The starting design is a helical minibinder that rests against a superoxide dismutase from Rhodospirillales, mainly through its first and fourth helices. All structures and binding changes here are computed, with none measured in the lab.

Target sequence: MKILLIARRSTEHTSEEFAPLLNKEAKQALEFMEDDFFREIYSMADGGGAVILAEADSLEDAEAKASNLPLVQAGMLHIEYIPLKAYRVFKQAADLLG

Starting design: SLNLSPEEKQEAREAAEVLAQIGEKMLAETGEGEEEFEELKAAAEAFIADPADANARADFIEAAQRYVGKHNPSMRGIINSLQ

Predicted starting complex, target first:
């Protein structure tokens, strides 16, 4: 199933507190891309976080996997999980064009 | 030069290794960008040898953007986070 992750950095932490975790965070995110858990990743334009299109077996599976991100473990990143399905009107149009 | 702890250097090496492996898979799947991939491979090796070298890091990030970012634009954010 597809799940949208809206990941926001804590506003209670400084750049100096983020810096030592950034390489670990990147490594874990790259491993998730390699494993096809993270399909697409975009930085927020204001630098406050990221938006991720993920593929997982369930919402619970996505939550369990993403909890391994170093910034999540440190309480420095908070994730909202939005399960997705195909857009109804677009699917109907594709079926008609068949 | 960057001021990295031993742990931070090791995490930088491991992240670079994973990104190079992803680049290799992209080359195998698409057959495109062999020259850009060879530049990425060379830049990754130089950065892994000295993760505290700011020039090697910058060259690696640029090479990764040129190849991996081209073939998978959604990975640009992750690649930039290595800066």
């Amino acid at each position: 199933m597809k799940i949208l992750l809206i990941a926001r950095r804590s506003t209670e932490h400084t750049s100096e507190e983020f810096a030592p975790l950034l390489n670990k965070e990147a490594k874990q995110a790259l491993e998730f891309m390699e494993d096809d858990f993270f399909r697409e990743i975009y930085s927020m334009a204001d630098g406050g976080g990221a938006v991720i299109l993920a593929e997982a077996d369930s919402l619970e599976d996505a939550e369990a996997k993403a909890s391994n991100l170093p910034l999540v473990q440190a309480g420095m990143l908070h994730i909202e999980y939005i399960p997705l399905k195909a857009y109804r009107v677009f699917k109907q149009a594709a079926d008609l064009l068949g | 030069s960057l001021n990295l702890s031993p742990e931070e250097k090791q995490e930088a090496r491991e992240a670079a290794e994973v990104l190079a492996q992803i680049g290799e898979k992209m080359l195998a799947e698409t057959g495109e960008g062999e020259e850009e991939f060879e530049e990425l491979k060379a830049a990754a090796e130089a950065f892994i040898a000295d993760p505290a070298d700011a020039n090697a890091r910058a060259d690696f990030i640029e090479a990764a953007q040129r190849y991996v970012g081209k073939h998978n634009p959604s990975m640009r954010g992750i690649i930039n986070s290595l800066q």

On binder helix 1, Glu7 forms a salt bridge with target Lys24, while Glu11 and Glu14 pair with target Lys27. Binder Ala15 also touches that lysine, and binder Val18, Leu19 and Ile22 gather around target Leu30. On helix 4, Ser74 lies along the target strand from Glu40 to Tyr42, Met75 meets target Met33, and Ile78 sits against target Ala26, Ala29, Leu30 and Ile41. Each variant is made from, and compared with, the baseline, meaning the best design so far.

## Position 11

Should I prioritize glutamate 11 to arginine when choosing which binders to make?

Prediction: No, deprioritize it; modelled binding falls. Binder Glu11 leans on target Lys24 and pairs with target Lys27, whereas the arginine variant has no reliable placement. A positive charge probably sits poorly between these lysines. Glu11 stays.

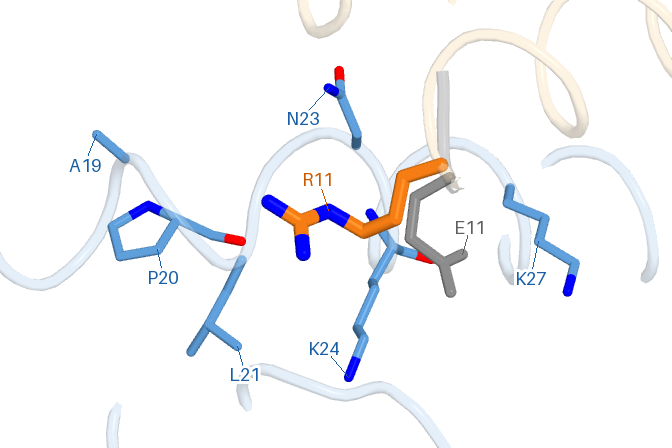
Glutamate 11 to arginine is laid onto the earlier pose, with the old side chain gray, the new one orange, and target residues including Lys24 and Lys27 blue. Throughout, dashed lines are the polar contacts of just the one model drawn; the text counts only contacts that most of the models share.

## Position 15

I need a binder at least as good as the baseline. Does the alanine 15 to isoleucine variant clear that bar?

Prediction: Yes, and it is expected to surpass it by far. Binder Ala15 touches only target Lys27, while Ile15 also reaches target Asn23. Binder Glu11 gains a hydrogen bond to Asn23 and a salt bridge with target Lys24, although binder Glu29 comes near the like-charged target Asp36. The larger hydrophobic side chain seems to fill spare room and seat helix 1 better. This variant becomes the baseline.

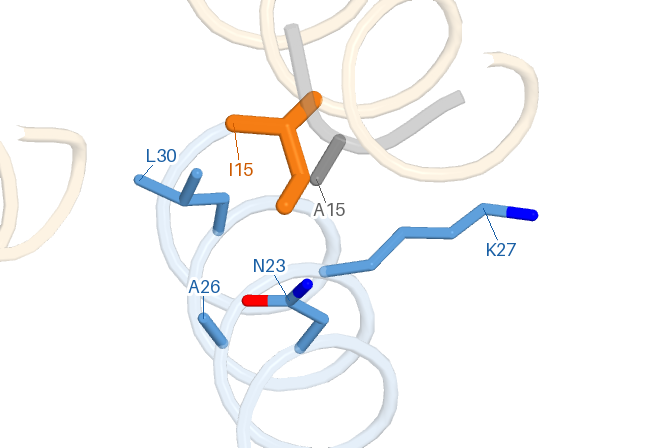
Alanine 15 to isoleucine is shown with target Asn23, Ala26, Lys27 and Leu30.

## Positions 22 and 72

May I ask whether isoleucine 22 to leucine, with asparagine 72 to methionine, is bad news for binding?

Prediction: Yes, it is very bad news for computed binding. Binder residue 22 keeps touching target Glu34 but trades target Leu30 for Met33. In the binder's loop, Met72 loses the hydrogen bond that Asn72 makes to the backbone of target Arg39. Either change could be responsible, and a new contact between binder Lys25 and target Glu34 does not compensate. Neither replacement is kept.

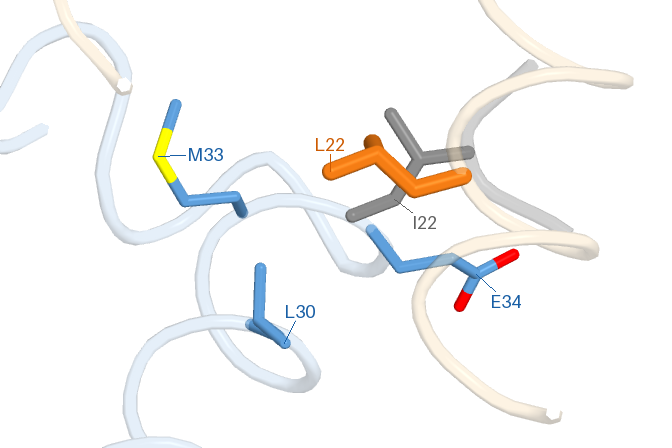
Isoleucine 22 to leucine is shown with target Leu30, Met33 and Glu34.

## Positions 7 and 18

Does glutamate 7 to valine, with valine 18 to glycine, deserve priority?

Prediction: No; expected binding drops sharply, and the baseline stands. Binder Glu7 pairs with target Lys24, and binder Val18 covers target Leu30 and Glu31. The variant's position is uncertain, but losing the charge, the packing or, through glycine, some helix stability could each contribute.

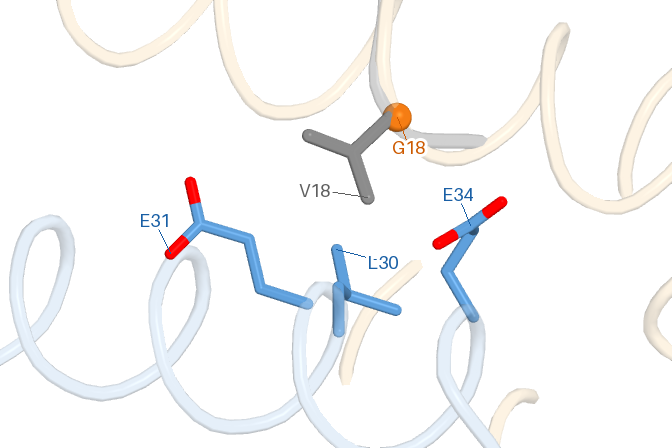
Valine 18 to glycine is laid onto the earlier pose beside target Leu30, Glu31 and Glu34.

## Position 49

Is the alanine 49 to glutamate variant at least as good as the baseline?

Prediction: Yes, it roughly matches it in modelled binding. This site on binder helix 2 makes no lasting target contact with either side chain, which may explain the tolerance. The baseline keeps Ala49.

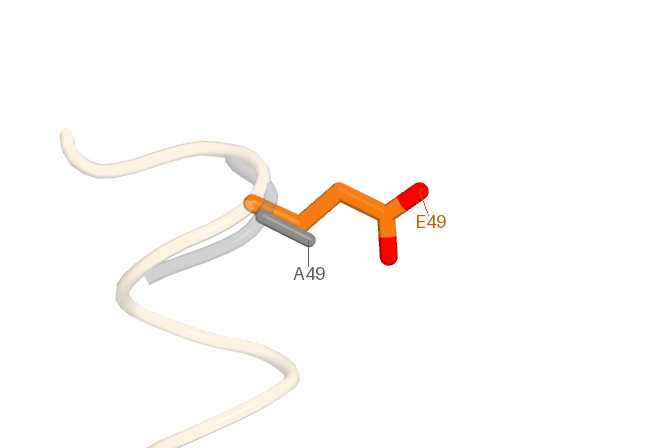
Alanine 49 to glutamate is shown with no target residue close enough to draw.

## Positions 15 and 25

Would isoleucine 15 to valine, with lysine 25 to arginine, be bad news?

Prediction: Yes, predicted binding is far worse. Binder Ile15 fits against target Asn23 and Lys27, and binder Lys25 forms a salt bridge with target Asp36. The variant cannot be placed with confidence. Valine's shorter reach or arginine's bulkier tip may be at fault, but their effects cannot be separated. Both replacements are dropped.

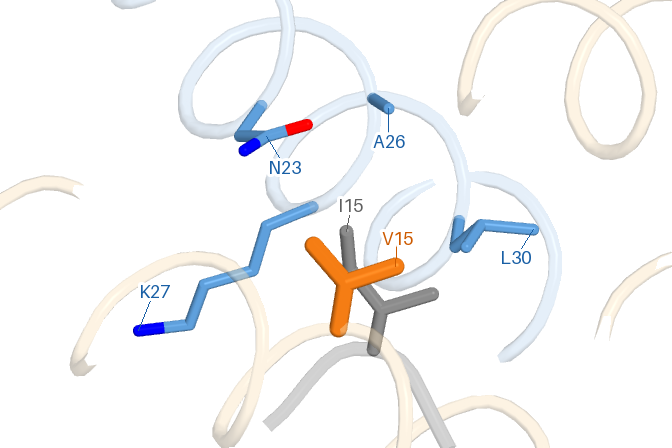
Isoleucine 15 to valine is shown with target Asn23, Ala26, Lys27 and Leu30.

## Position 74

Should I move serine 74 to valine up my list?

Prediction: No, move it down; computed binding falls steeply. Binder Ser74 nestles against target Glu40 and Tyr42 and hydrogen-bonds to the backbone of target Ile41. Valine adds bulk and has no hydroxyl to offer that strand, which may be why no dependable arrangement emerges. Ser74 stays.

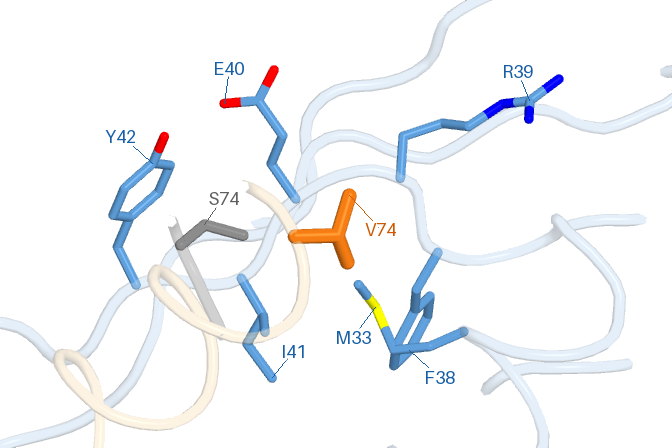
Serine 74 to valine is laid onto the earlier pose near target Glu40, Ile41 and Tyr42.

## Position 22

If the baseline is my bar, does isoleucine 22 to histidine clear it?

Prediction: No, it is expected to fall far short. Binder Ile22 rests on target Leu30 and Glu34, while the histidine variant finds no convincing fit. A flat, polar ring probably substitutes poorly for a branched hydrocarbon next to that leucine. Ile22 remains.

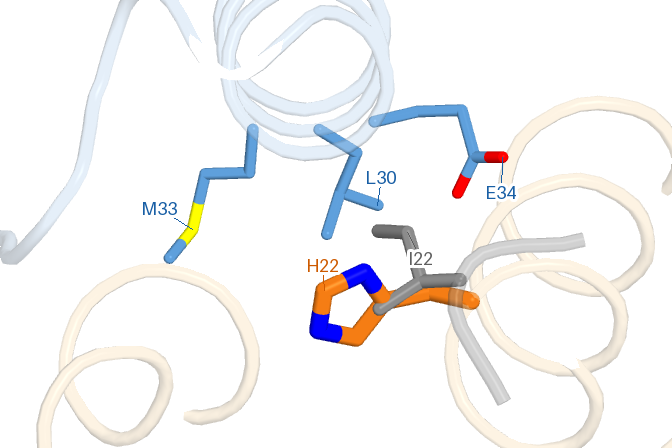
Isoleucine 22 to histidine is shown with target Leu30, Met33 and Glu34.

## Position 72

Could you tell me whether asparagine 72 to tyrosine is bad news?

Prediction: Yes, modelled binding suffers greatly, so Asn72 stays. The binder's asparagine hydrogen-bonds to the backbone of target Arg39, and the variant's contacts are unresolved. Tyrosine, like methionine earlier, presumably cannot reproduce the short polar reach of the amide.

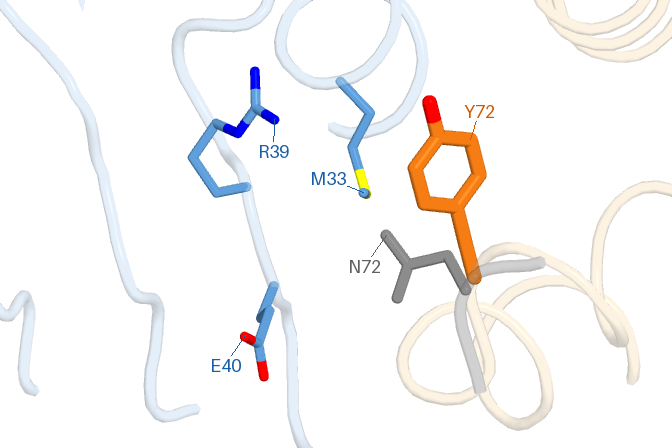
Asparagine 72 to tyrosine is shown with target Met33, Arg39 and Glu40.

## Positions 34 and 78

Should I prioritize a binder carrying glutamate 34 to serine and isoleucine 78 to leucine?

Prediction: No; predicted binding falls a long way, and neither is kept. The binder's own Glu34, on helix 2, has no stable target contact, while its Ile78 presses on target Ala26 and Leu30. The variant lacks a trustworthy placement. Leucine's different branching may spoil the fit, though an indirect effect of the serine is also possible.

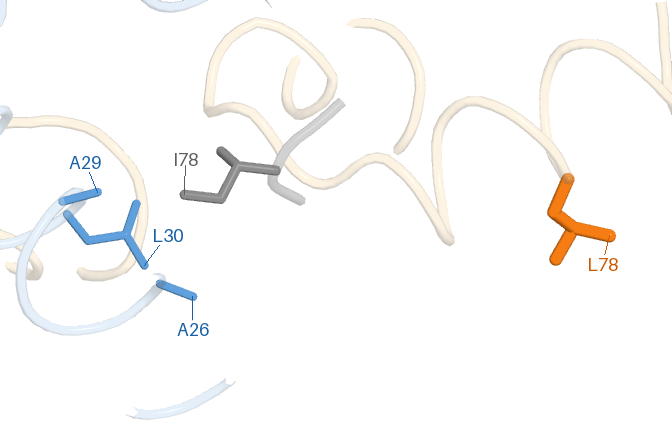
Isoleucine 78 to leucine is laid onto the earlier pose beside target Ala26, Ala29 and Leu30.

## Positions 7 and 22

Does glutamate 7 to aspartate, with isoleucine 22 to alanine, measure up to the baseline?

Prediction: No, its computed binding falls far below, with no clear seat on the target. Both binder side chains shorten, so Asp7 may struggle to reach target Lys24, and Ala22 may leave a gap beside target Leu30 and Glu34. The baseline is unchanged.

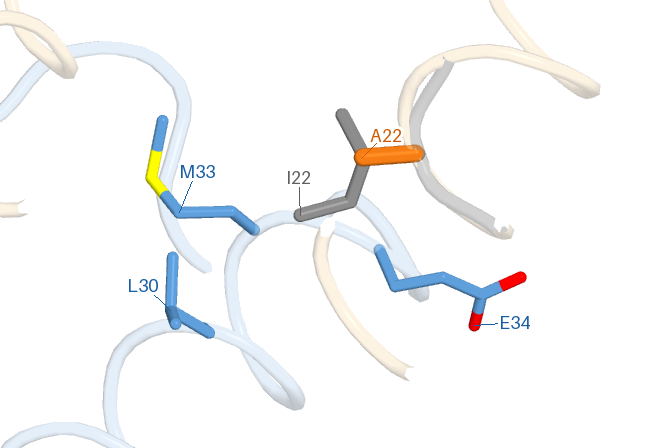
Isoleucine 22 to alanine is laid onto the earlier pose beside target Leu30, Met33 and Glu34.

## Positions 12 and 21

If you don't mind my asking, is alanine 12 to tyrosine, with glutamine 21 to arginine, bad news?

Prediction: No, it is good news, as expected binding improves. Binder Ala12 has no consistent target contact, but Tyr12 lies against target Asn23. Binder Gln21 only grazes target Glu34, whereas Arg21 packs against it and forms a salt bridge. The ring's added surface and the complementary charge could each help. Both replacements join Ile15 in the new baseline.

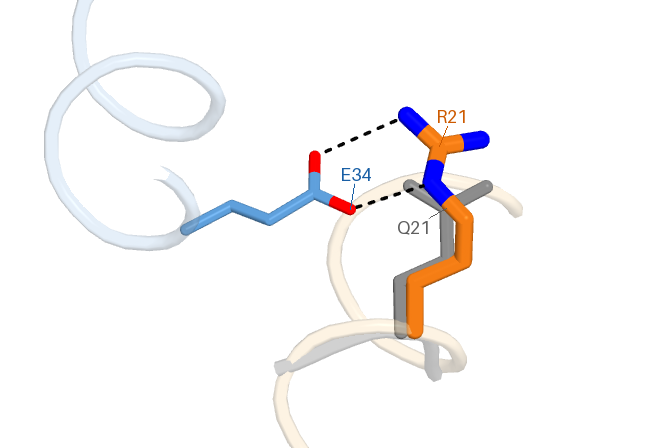
Glutamine 21 to arginine is shown with target Glu34.

## Positions 14 and 21

Is glutamate 14 to asparagine, with arginine 21 to histidine, worth prioritizing?

Prediction: No; modelled binding is much weaker. Binder Glu14 pairs with target Lys27, and binder Arg21 with target Glu34. The variant has no well-defined position, but neutral asparagine and mostly neutral histidine would likely forfeit those salt bridges. Neither is carried forward.

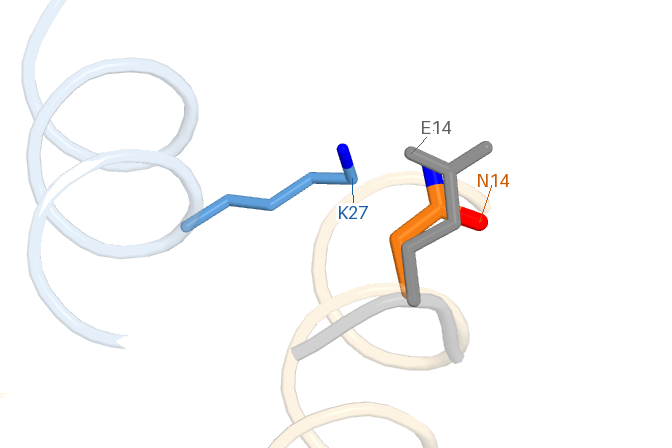
Glutamate 14 to asparagine is shown with target Lys27.

## Position 22 again

I want nothing weaker than the baseline. Does isoleucine 22 to proline qualify?

Prediction: No, it is predicted to miss by a wide margin. Binder Pro22 still touches target Glu34 but loses isoleucine's contact with target Leu30. Proline also lacks the backbone hydrogen-bond donor that a helix relies on, so it may distort helix 1. Ile22 stays.

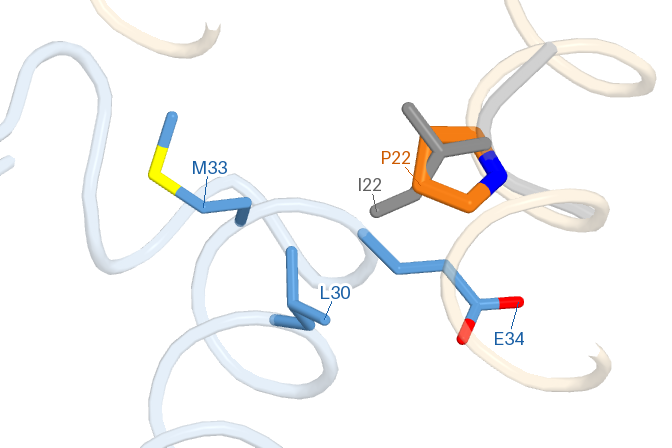
Isoleucine 22 to proline is shown with target Leu30, Met33 and Glu34.

## Position 80

Might asparagine 80 to aspartate be bad news for binding?

Prediction: Yes, computed binding is far poorer, so Asn80 stays. Neither side chain at this helix 4 site steadily touches the target. Elsewhere, binder Leu19 leaves target Leu30, and binder Asn72 loses its bond to target Arg39. Meanwhile, binder Lys25 gains a hydrogen bond to the backbone of target Glu34, and binder Ile78 reaches target Ala29 and Ile41. The binder appears to shift, but the contacts do not explain why.

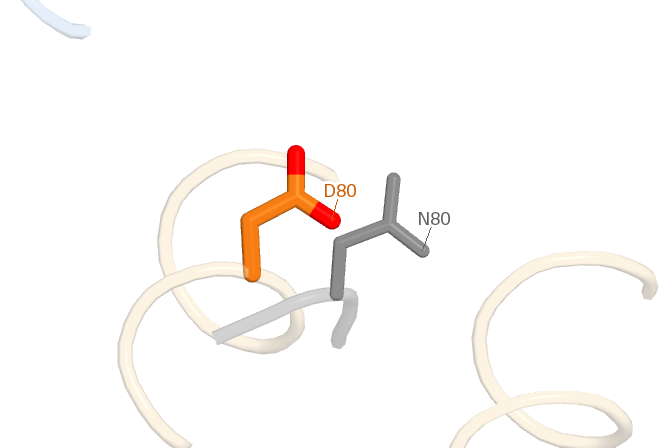
Asparagine 80 to aspartate is shown with no target residue close enough to draw.

## Position 59

Should I give priority to aspartate 59 to arginine?

Prediction: There is no particular reason to; predicted binding is about the same. Neither residue at this site on binder helix 3 holds a target contact, which is probably why reversing the charge matters little. The baseline keeps Asp59.

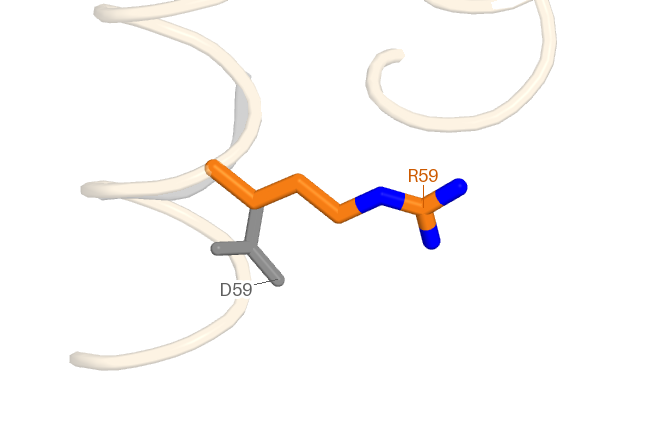
Aspartate 59 to arginine is shown with no target residue close enough to draw.

## Which design is best overall?

The best design combines alanine 15 to isoleucine, alanine 12 to tyrosine and glutamine 21 to arginine. It is predicted to bind far better than the start, and its interface is modelled with confidence.

Final design: SLNLSPEEKQEYREIAEVLARIGEKMLAETGEGEEEFEELKAAAEAFIADPADANARADFIEAAQRYVGKHNPSMRGIINSLQ

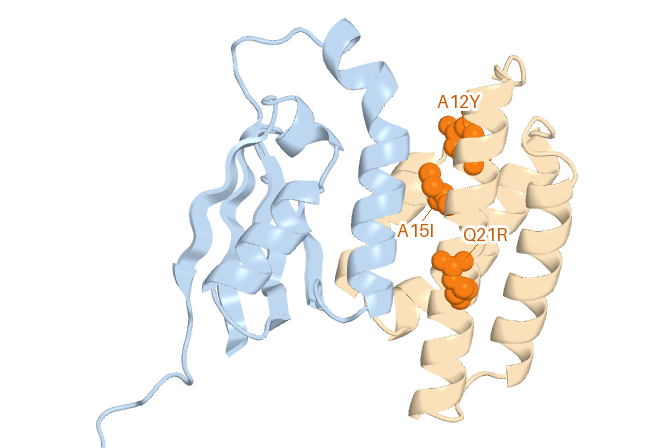
The whole final complex shows the target in pale blue, the binder in pale orange, and side chains that differ from the start as orange spheres.

## What does this target want from a binder?

The predictions favor hydrophobic side chains along the target helix that carries Leu30. Binder Val18, Leu19, Ile22 and Ile78 surround that leucine, and binder Met75 covers target Met33. The clearest gain comes from isoleucine at binder position 15, against target Asn23 and Lys27.

Around this patch they favor complementary charges: binder Glu7, Glu11 and Glu14 facing target Lys24 and Lys27, and binder Arg21 and Lys25 facing target Glu34 and Asp36. The support for Arg21 is shared with binder Tyr12, which rests on target Asn23. Along the target strand, they favor small polar side chains, with binder Asn72 and Ser74 hydrogen-bonding to the backbone of target Arg39 and Ile41.

On the binder, the predictions argue against arginine at 11, histidine or proline at 22, tyrosine at 72 and valine at 74. Paired replacements also suggest, less directly, avoiding smaller or reshaped hydrophobic side chains and the loss of salt bridges. Positions 49 and 59 tolerate the replacements tried, but aspartate at 80 is strongly disfavored even though it makes no lasting contact with the target.